# A nanobody against a bacterial phosphoglycerate mutase family protein

A glutamate projects from a short helix on the target, a putative phosphoglycerate mutase family protein from bacteria. The site around it also takes in a longer helix and several loop prolines. The binder is a 121-residue nanobody.

Target sequence: MPTDIFLLRHGQTEFNAQRRLQGHCDSPLTLLGREQARAYGQALKRCGDLDDYALIASPLGRAMETAAIVAQTLGRDPESVIPDQRVKEAGLGEWEQEHIPDIHSSWPGLEAIPGWYIKGPGAEPLSALRERLLHWLEDPATPQKVILVSHGVTGVVLRGLLQNLGDDEMWRQDKPQDAFYYFSQSRLHRISC

Starting design: QVQLVESGGGMVQPGGSLRLSCAASGFTFEVLRTSWVRRAPGKGPEWVSYIIVASGFTDYADSVKGRFTISRDNAKNTLYLQMNSLKPEDTALYYCARLVLSPDLKVRRIWGQGTQVTVSS

Folding the sequences together gives this model.
């Protein structure tokens, strides 16, 4: 299990700006999203010498793009970014690419339900998402010190696992793109960019 | 059994241009990133440019920005590097690379054999 993890969500994408769900569907970073990725790299520099941290990313293009920008900002080779399927965003099924207000119009009261976005038809079960994240955390090959570029839903669930949260408290966590989390010594710290 | 074959290298005077090609053959895995990397004499590998395939995002090392252009032709399964305003410092063996995701969830990096670019008077 890693001892130190920086947990980053990819920068803003076109689908984020359009208020569309993504899941396994991809869209490019916006100009703001690229600025956010650079801001991550600058904030990481302020955290100290991170040369011994592996840079791991979801294989989805928005995460890979964010990780490449972070690597360059740190003065590191973008080729050194290691993709790992286990930290990919949750599959959101039939709601992928849908306009969020349209979903809420079709399902009144849905927005008030914690974790509603993973409850759509064909979405990846929460248990499956937890299983692949635990597999990554428990894998002896996973580096001890990691800069992780992942996603909103996966980030919430991973932070829930690291903190041993119940489901309701897990879903109340934020999904920032202008801050990231640092896990060390069994404690989670939020770092604003 | 994916093979990457680079071509288009050669000798050129400073200020000249070359266009490198990288043709891919064999069965196709999902391509996450495709890139150009160079190795100058007596130095380690240096990244030059990449494309994040899903988004089309491209970027360049500072040493080549504004002079080199990466592009690809999906129909021909070919990656290109247009190199303009070449300098002696660009002399290197140029490799194309693919980062692919196989159906068994393994990430593989595939390299070509390289094509030599020599910039000299």
């Amino acid at each position: 299990m890693p001892t130190d993890i920086f947990l980053l969500r990819h920068g803003q994408t076109e689908f984020n700006a359009q208020r569309r769900l993504q899941g396994h569907c991809d869209s490019p970073l916006t100009l703001l999203g690229r600025e956010q990725a650079r801001a991550y790299g600058q904030a990481l520099k302020r955290c100290g010498d991170l040369d011994d941290y592996a840079l791991i990313a979801s294989p989805l293009g928005r995460a890979m793009e964010t990780a490449a920008i972070v690597a360059q900002t740190l003065g590191r080779d973008p080729e050194s970014v290691i993709p790992d399927q286990r930290v990919k965003e949750a599959g959101l099924g039939e709601w992928e690419q849908e306009h969020i207000p349209d979903i809420h119009s079709s399902w009144p009261g849905l927005e008030a339900i914690p974790g509603w976005y993973i409850k759509g038809p064909g979405a990846e079960p929460l248990s499956a998402l937890r299983e692949r994240l635990l597999h990554w955390l428990e894998d002896p090959a996973t580096p001890q010190k990691v800069i992780l570029v992942s996603h909103g839903v996966t980030g919430v669930v991973l932070r829930g696992l690291l903190q041993n949260l119940g489901d309701d408290e897990m879903w109340r966590q934020d999904k920032p793109q202008d801050a990231f989390y640092y896990f060390s010594q069994s404690r989670l710290h939020r770092i604003s960019c | 059994q994916v093979q990457l074959v680079e071509s288009g290298g050669g000798m050129v005077q400073p200020g000249g241009s070359l266009r490198l090609s990288c043709a891919a053959s064999g069965f196709t895995f999902e391509v996450l990133r495709t890139s150009w990397v160079r190795r100058a004499p007596g130095k380690g590998p240096e990244w030059v440019s990449y494309i994040i395939v899903a988004s089309g995002f491209t970027d360049y090392a500072d040493s080549v920005k504004g002079r080199f252009t990466i592009s690809r032709d999906n129909a021909k399964n070919t990656l290109y590097l247009q190199m303009n305003s070449l300098k002696p410092e660009d002399t290197a063996l140029y490799y194309c690379a693919r980062l692919v995701l196989s159906p068994d969830l393994k990430v593989r990096r595939i390299w070509g054999q390289g094509t030599q670019v020599t910039v000299s008077s």

Numbering is sequential along each chain, without an antibody scheme. All structures and binding outcomes here are computed predictions, and none has been tested by experiment.

The glutamate is target Glu79, initially met by binder Arg33 and Ser35 in CDR1, Val37 in the framework and Arg109 in CDR3. CDR2 lies along the target helix that carries Gly61 through Gln72, while hydrophobic CDR3 residues cover target Pro83 and Gln85.

Each candidate makes one swap in the working design, meaning the best binder so far, and is compared with it. Only improvements carry forward.

## 1. Phe57Tyr

Would Phe57Tyr tighten or loosen the predicted grip on the target?

Result: Tighten it. In CDR2, tyrosine rests against target Arg34, Glu65 and Ile69, just as phenylalanine does, so the contacts alone do not explain the gain. A ring with a hydroxyl may better suit this partly charged surface. Tyr57 joins the working design.

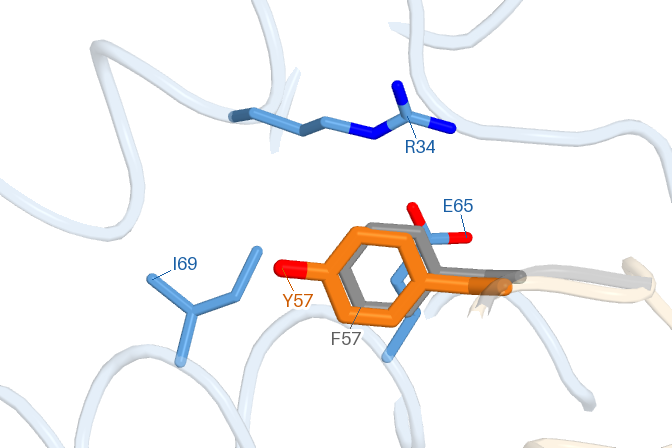
Phe57Tyr, with the old side chain in gray, the new one in orange, and target Arg34, Glu65 and Ile69 in blue. Only one of the repeated predictions is pictured each time, with dashes for its possible hydrogen bonds; the text follows the consensus of the predictions, so the two can differ.

## 2. Ser35Tyr

Is Ser35Tyr predicted to make this binder stickier to the target?

Result: No, far less sticky. The small CDR1 serine hydrogen-bonds to target Glu79, whereas the tyrosine candidate has no reliable bound structure. Tyrosine also has a hydroxyl, but its ring probably holds that group too far out and crowds the glutamate.

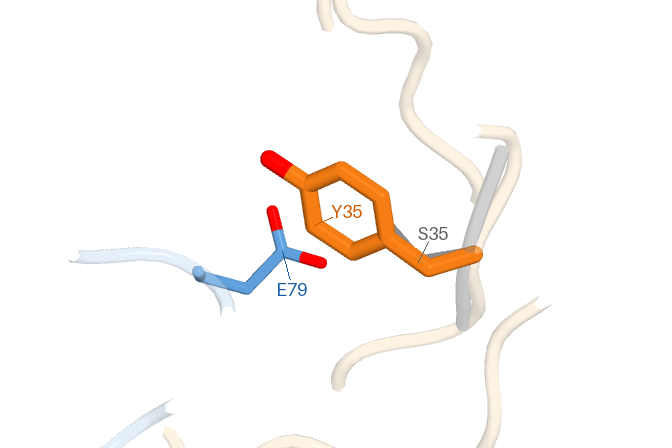
Ser35Tyr laid onto the working design's pose, beside target Glu79.

## 3. Ser35Ala

Should Ser35Ala be a priority when choosing which binders to make?

Result: No; predicted binding falls sharply. Alanine removes the hydroxyl that bonds to target Glu79, and the binder can no longer be placed with confidence. Since alanine is too small to crowd anything, the lost hydrogen bond is the likely cause.

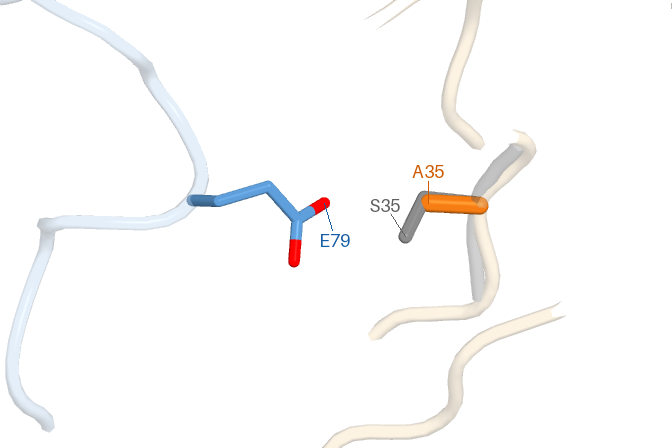
Ser35Ala superimposed on the working design's pose, near target Glu79.

## 4. Arg109His

For predicted binding, is Arg109His an upgrade or a downgrade?

Result: A large downgrade. The CDR3 arginine forms a salt bridge with target Glu79 and a hydrogen bond to its backbone. With histidine, the bound arrangement is uncertain. Shorter and mostly neutral, histidine probably supplies neither the reach nor the charge.

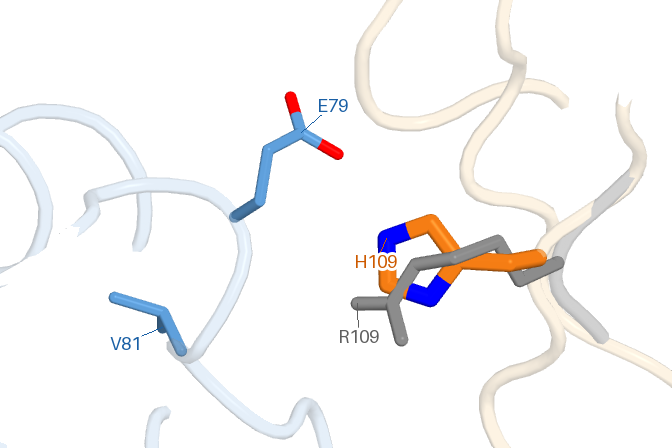
Arg109His laid onto the working design's pose, with target Glu79 and Val81.

## 5. Ile52Val

What happens to predicted affinity when Ile52Val is introduced?

Result: It falls steeply. In the working design, this CDR2 isoleucine sits against target Met64 and Glu65. Valine is only one carbon smaller, yet no convincing complex emerges. That carbon may be needed to fill the space against the helix.

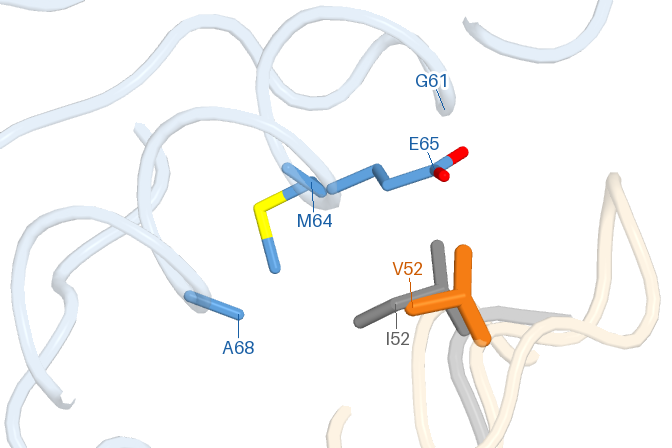
Ile52Val overlaid on the working design's pose, facing target Gly61, Met64, Glu65 and Ala68.

## 6. Arg33Ile

Would Arg33Ile tighten or loosen the modelled grip?

Result: Loosen it greatly. This CDR1 arginine lies along target Glu79, pairs with its charge and hydrogen-bonds to the backbone of target Pro78 and Glu79. An isoleucine side chain can make none of these polar interactions, which plausibly explains why the candidate finds no dependable position.

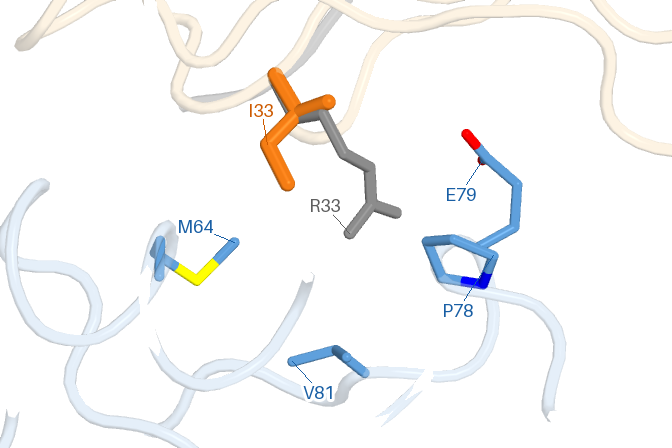
Arg33Ile laid onto the working design's pose, among target Met64, Pro78, Glu79 and Val81.

## 7. Ile52Gly

Is Ile52Gly expected to make the binder stickier?

Result: No, much less sticky. Glycine removes the whole side chain that meets target Met64 and Glu65, leaving the binding mode unresolved. It may also make CDR2 floppier, but the valine result suggests that lost packing is the shared problem.

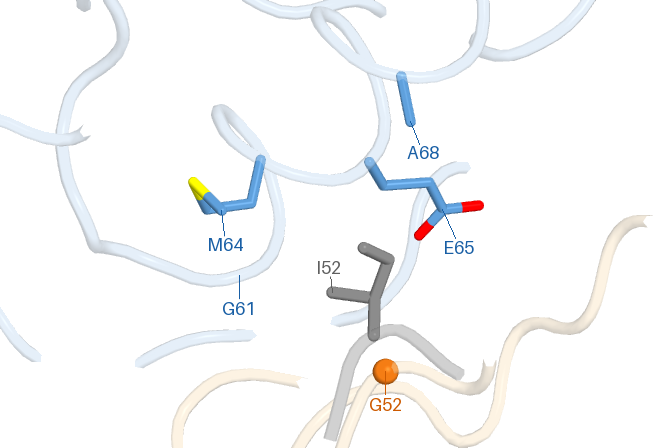
Ile52Gly superimposed on the working design's pose, with target Gly61, Met64, Glu65 and Ala68.

## 8. Lys106Glu

Does Lys106Glu deserve priority among binders to make?

Result: No; computed binding drops heavily. This CDR3 lysine has no lasting contact with the target, yet the glutamate candidate lacks a trustworthy pose. Direct contacts offer no explanation. Reversing the charge might disturb the loop or disfavor approach to a site bearing several acidic residues.

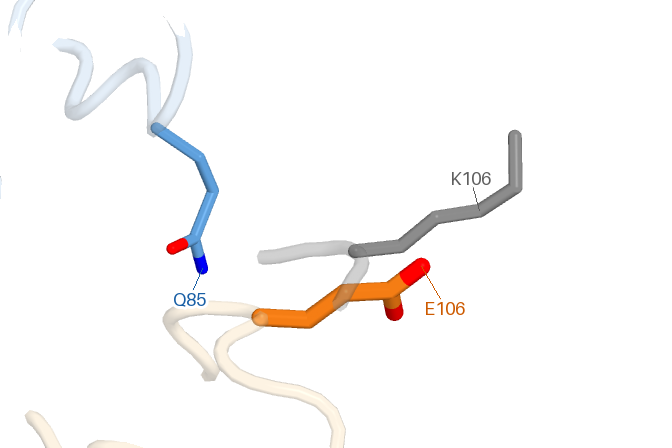
Lys106Glu, shown with target Gln85.

## 9. Leu32Met

Is Leu32Met an upgrade or a downgrade for modelled binding?

Result: A major downgrade. The CDR1 leucine nestles against target loop residues Pro59 and Pro83, while the methionine candidate cannot be placed reliably. Both side chains are hydrophobic, so shape may be the difference: branched leucine could fit the proline rings better than a longer, more flexible chain.

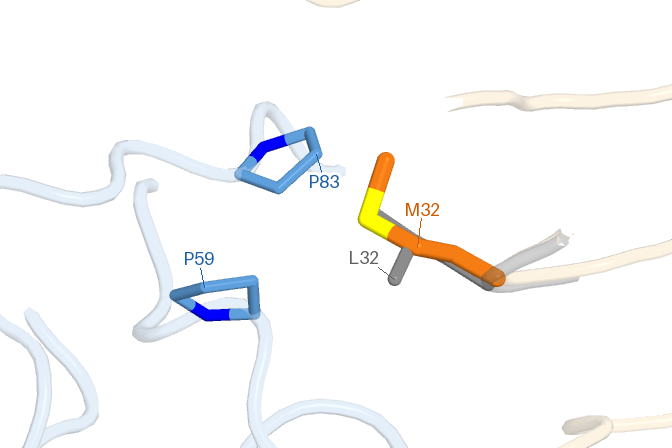
Leu32Met beside target Pro59 and Pro83.

## 10. Tyr57Glu

What does Tyr57Glu do to expected affinity?

Result: Affinity is predicted to fall sharply. The swap removes the ring that covers target Arg34, Glu65 and Ile69, and no well-defined complex remains. Glutamate could in principle pair with that arginine, but it probably loses too much packing and may be repelled by target Glu65.

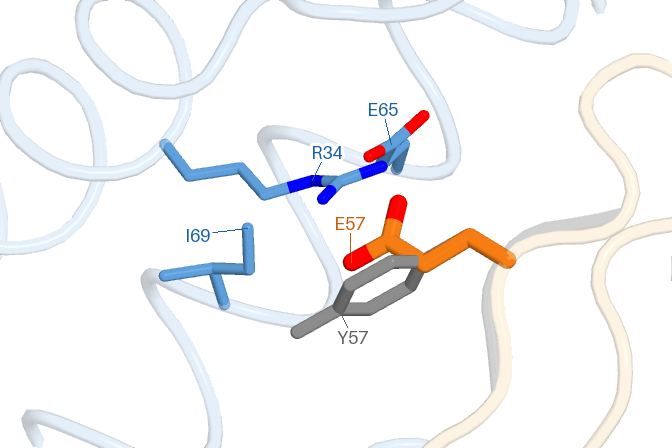
Tyr57Glu overlaid on the working design's pose, with target Arg34, Glu65 and Ile69.

## 11. Tyr50Ile

Would Tyr50Ile tighten or loosen the computed grip?

Result: Neither, likely. The CDR2 tyrosine contacts target Ala68, Gln72 and Pro78 and hydrogen-bonds to Gln72, whereas isoleucine only grazes Ala68 and Pro78. Elsewhere, binder Val37 loses touch with target Glu79, binder Ser55 with target Pro28, and binder Asp59 gives up its hydrogen bond to target Gln72.

Binder Arg33, however, gains a hydrogen bond to the backbone of target Val81. The interface may shift enough to offset the losses. With no improvement, the working design keeps Tyr50.

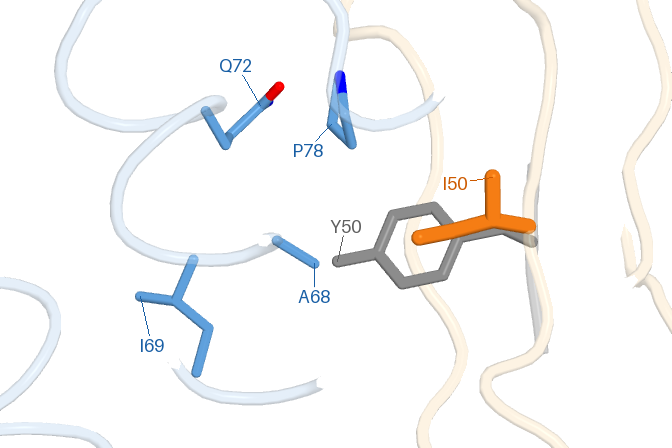
Tyr50Ile among target Ala68, Ile69, Gln72 and Pro78.

## 12. Arg33Tyr

Does Arg33Tyr make the binder stickier in the predictions?

Result: No, far less sticky. The arginine's salt bridge to target Glu79 and its bonds to the neighboring backbone give way to an uncertain pose. Tyrosine is large and can donate a hydrogen bond, but a rigid, neutral ring seems a poor substitute for a flexible chain with a charged tip.

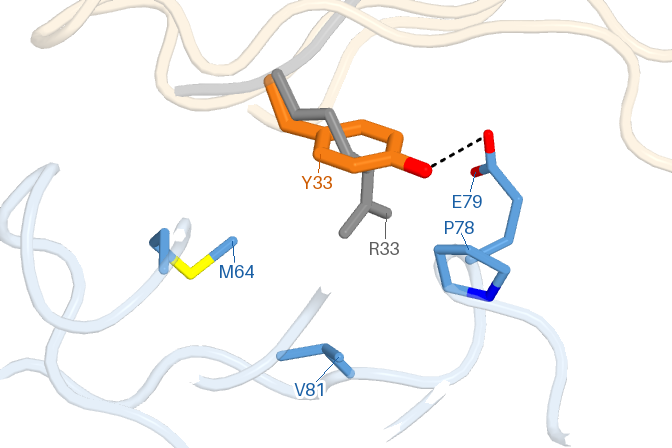
Arg33Tyr with target Met64, Pro78, Glu79 and Val81.

## 13. Arg33Lys

Should Arg33Lys be high on the list of binders to make?

Result: No; predicted binding is much weaker. Lysine keeps the salt bridge with target Glu79 and the hydrogen bond to the backbone of target Pro78. It loses arginine's packing and backbone bond at Glu79, and binder Leu32 parts from target Pro83.

Positive charge alone therefore appears insufficient. Arginine's flat guanidinium group can donate hydrogen bonds in several directions at once, in a geometry that lysine, tyrosine and isoleucine probably cannot reproduce.

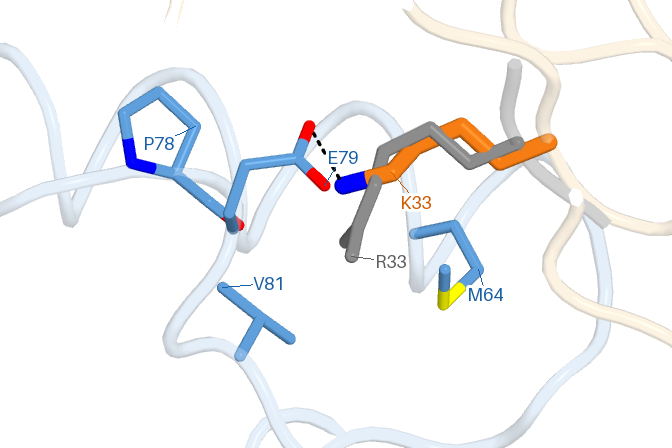
Arg33Lys facing target Met64, Pro78, Glu79 and Val81.

## 14. Ser35His

For expected binding, is Ser35His an upgrade or a downgrade?

Result: A severe downgrade. Histidine could in principle take over serine's hydrogen bond to target Glu79, but the candidate yields no credible complex. As with tyrosine, the ring is probably too bulky for a spot so close to the other binder residues around that glutamate.

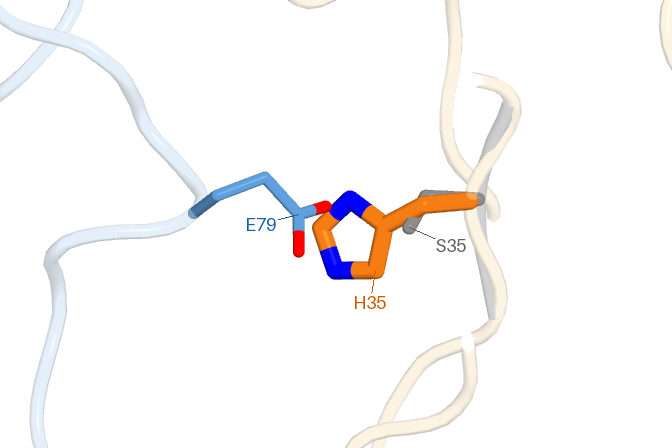
Ser35His laid onto the working design's pose, next to target Glu79.

## 15. Ser35Asp

What happens to computed affinity with Ser35Asp?

Result: It drops a long way. Serine can donate a hydrogen bond to target Glu79, whereas aspartate would set one negative charge beside another. The binder's placement becomes unreliable, plausibly because repulsion compounds the loss of the donor. Ser35 stays.

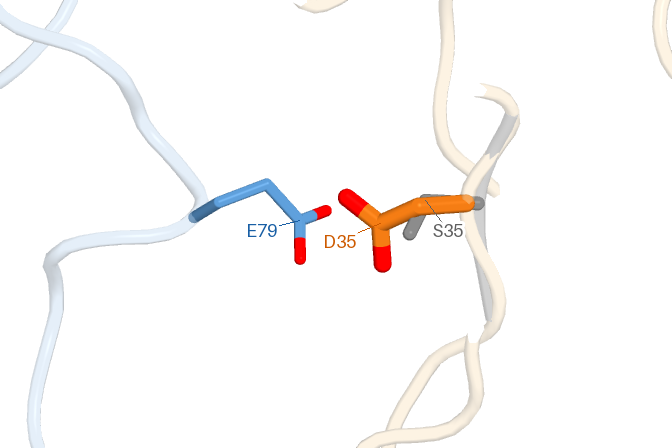
Ser35Asp superimposed on the working design's pose, beside target Glu79.

## 16. Ser55Thr

Would Ser55Thr tighten or loosen the predicted hold on the target?

Result: Tighten it. The CDR2 serine touches target Pro28 and hydrogen-bonds to target Glu65. Threonine preserves both interactions and also reaches target Gly61. Its extra methyl group probably fills space left open where the helix has no side chain. Thr55 joins Tyr57 in the working design.

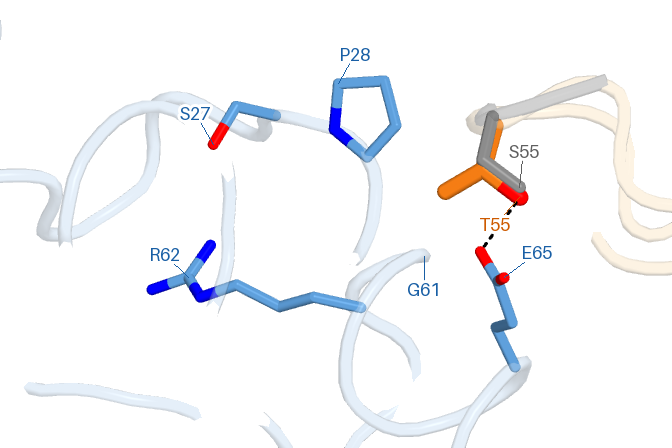
Ser55Thr among target Ser27, Pro28, Gly61, Arg62 and Glu65.

## 17. Leu105Gly

Is Leu105Gly predicted to make the binder stickier?

Result: No, much less sticky. The CDR3 leucine leans on target Gln85, which glycine hardly reaches. Across the interface, binder Tyr50 also stops packing against target Gln72. Losing the side chain and freeing the backbone may unsettle how the whole nanobody sits.

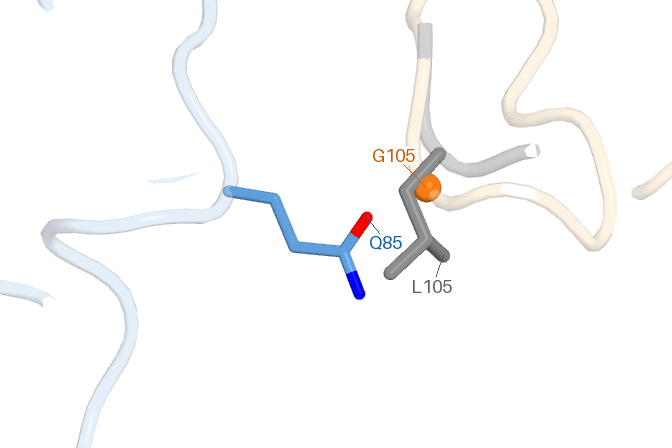
Leu105Gly beside target Gln85.

## 18. Val107Pro

Should Val107Pro be a priority when choosing which binders to make?

Result: Yes; predicted binding rises. Like valine, the CDR3 proline rests on target Pro83, and binder Leu101 now gains contact with target Pro59. Proline restricts the backbone, so it may hold the loop in a shape that brings that leucine closer. Pro107 enters the working design.

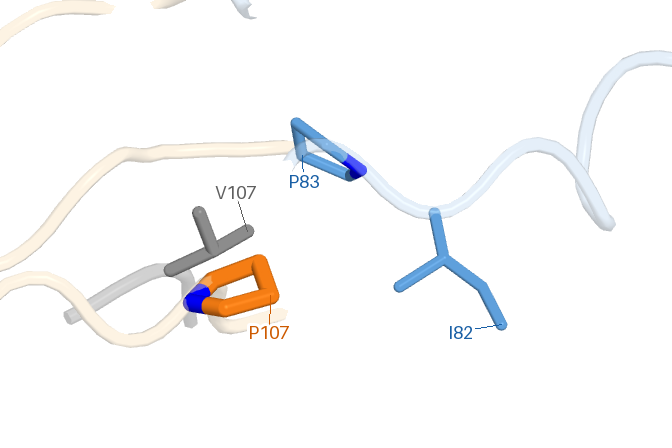
Val107Pro with target Ile82 and Pro83.

## What this target wants from a binder

The best design is Phe57Tyr + Ser55Thr + Val107Pro. It is predicted to bind far better than the start, and its interface is modelled with confidence.

Final design: QVQLVESGGGMVQPGGSLRLSCAASGFTFEVLRTSWVRRAPGKGPEWVSYIIVATGYTDYADSVKGRFTISRDNAKNTLYLQMNSLKPEDTALYYCARLVLSPDLKPRRIWGQGTQVTVSS

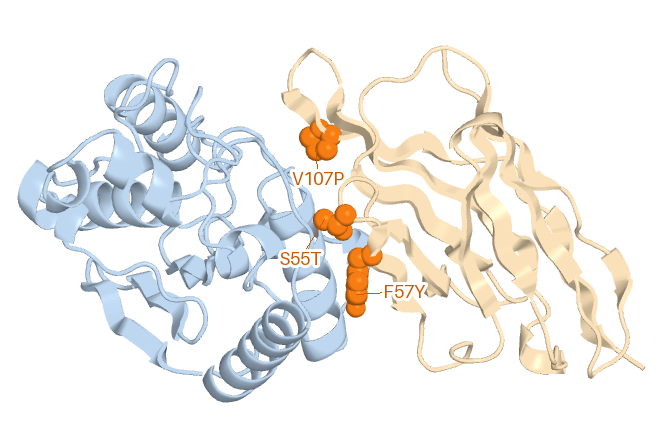
The final complex, with the target in pale blue, the binder in pale orange, and the side chains from Phe57Tyr + Ser55Thr + Val107Pro as orange spheres.

Around target Glu79, the predictions favor precisely placed hydrogen-bond donors: arginine at binder positions 33 and 109, and serine at 35. Even lysine falls well short at 33, as does histidine at 109. At 35, they disfavor rings, negative charge and removal of the hydroxyl.

Along the longer target helix, they favor close packing from CDR2, with a full isoleucine at 52, threonine's hydroxyl and methyl at 55, and an aromatic ring, preferably tyrosine, at 57. Binder position 50 looks more forgiving, since isoleucine does about as well as tyrosine.

Over target Pro59, Pro83 and Gln85, they favor nonpolar side chains of particular shapes: leucine at binder positions 32 and 105, and proline at 107. Binder Leu99 and Leu101 also cover this patch, but their preferences are untested, as are those of binder Val37, Trp47 and Asp59 elsewhere in the interface.

The predictions argue against shrinking binder Ile52 or Leu105, putting methionine at 32, or introducing glutamate at 57 or 106. The swaps they reward are modest ones that keep the existing partners and appear to refine the fit.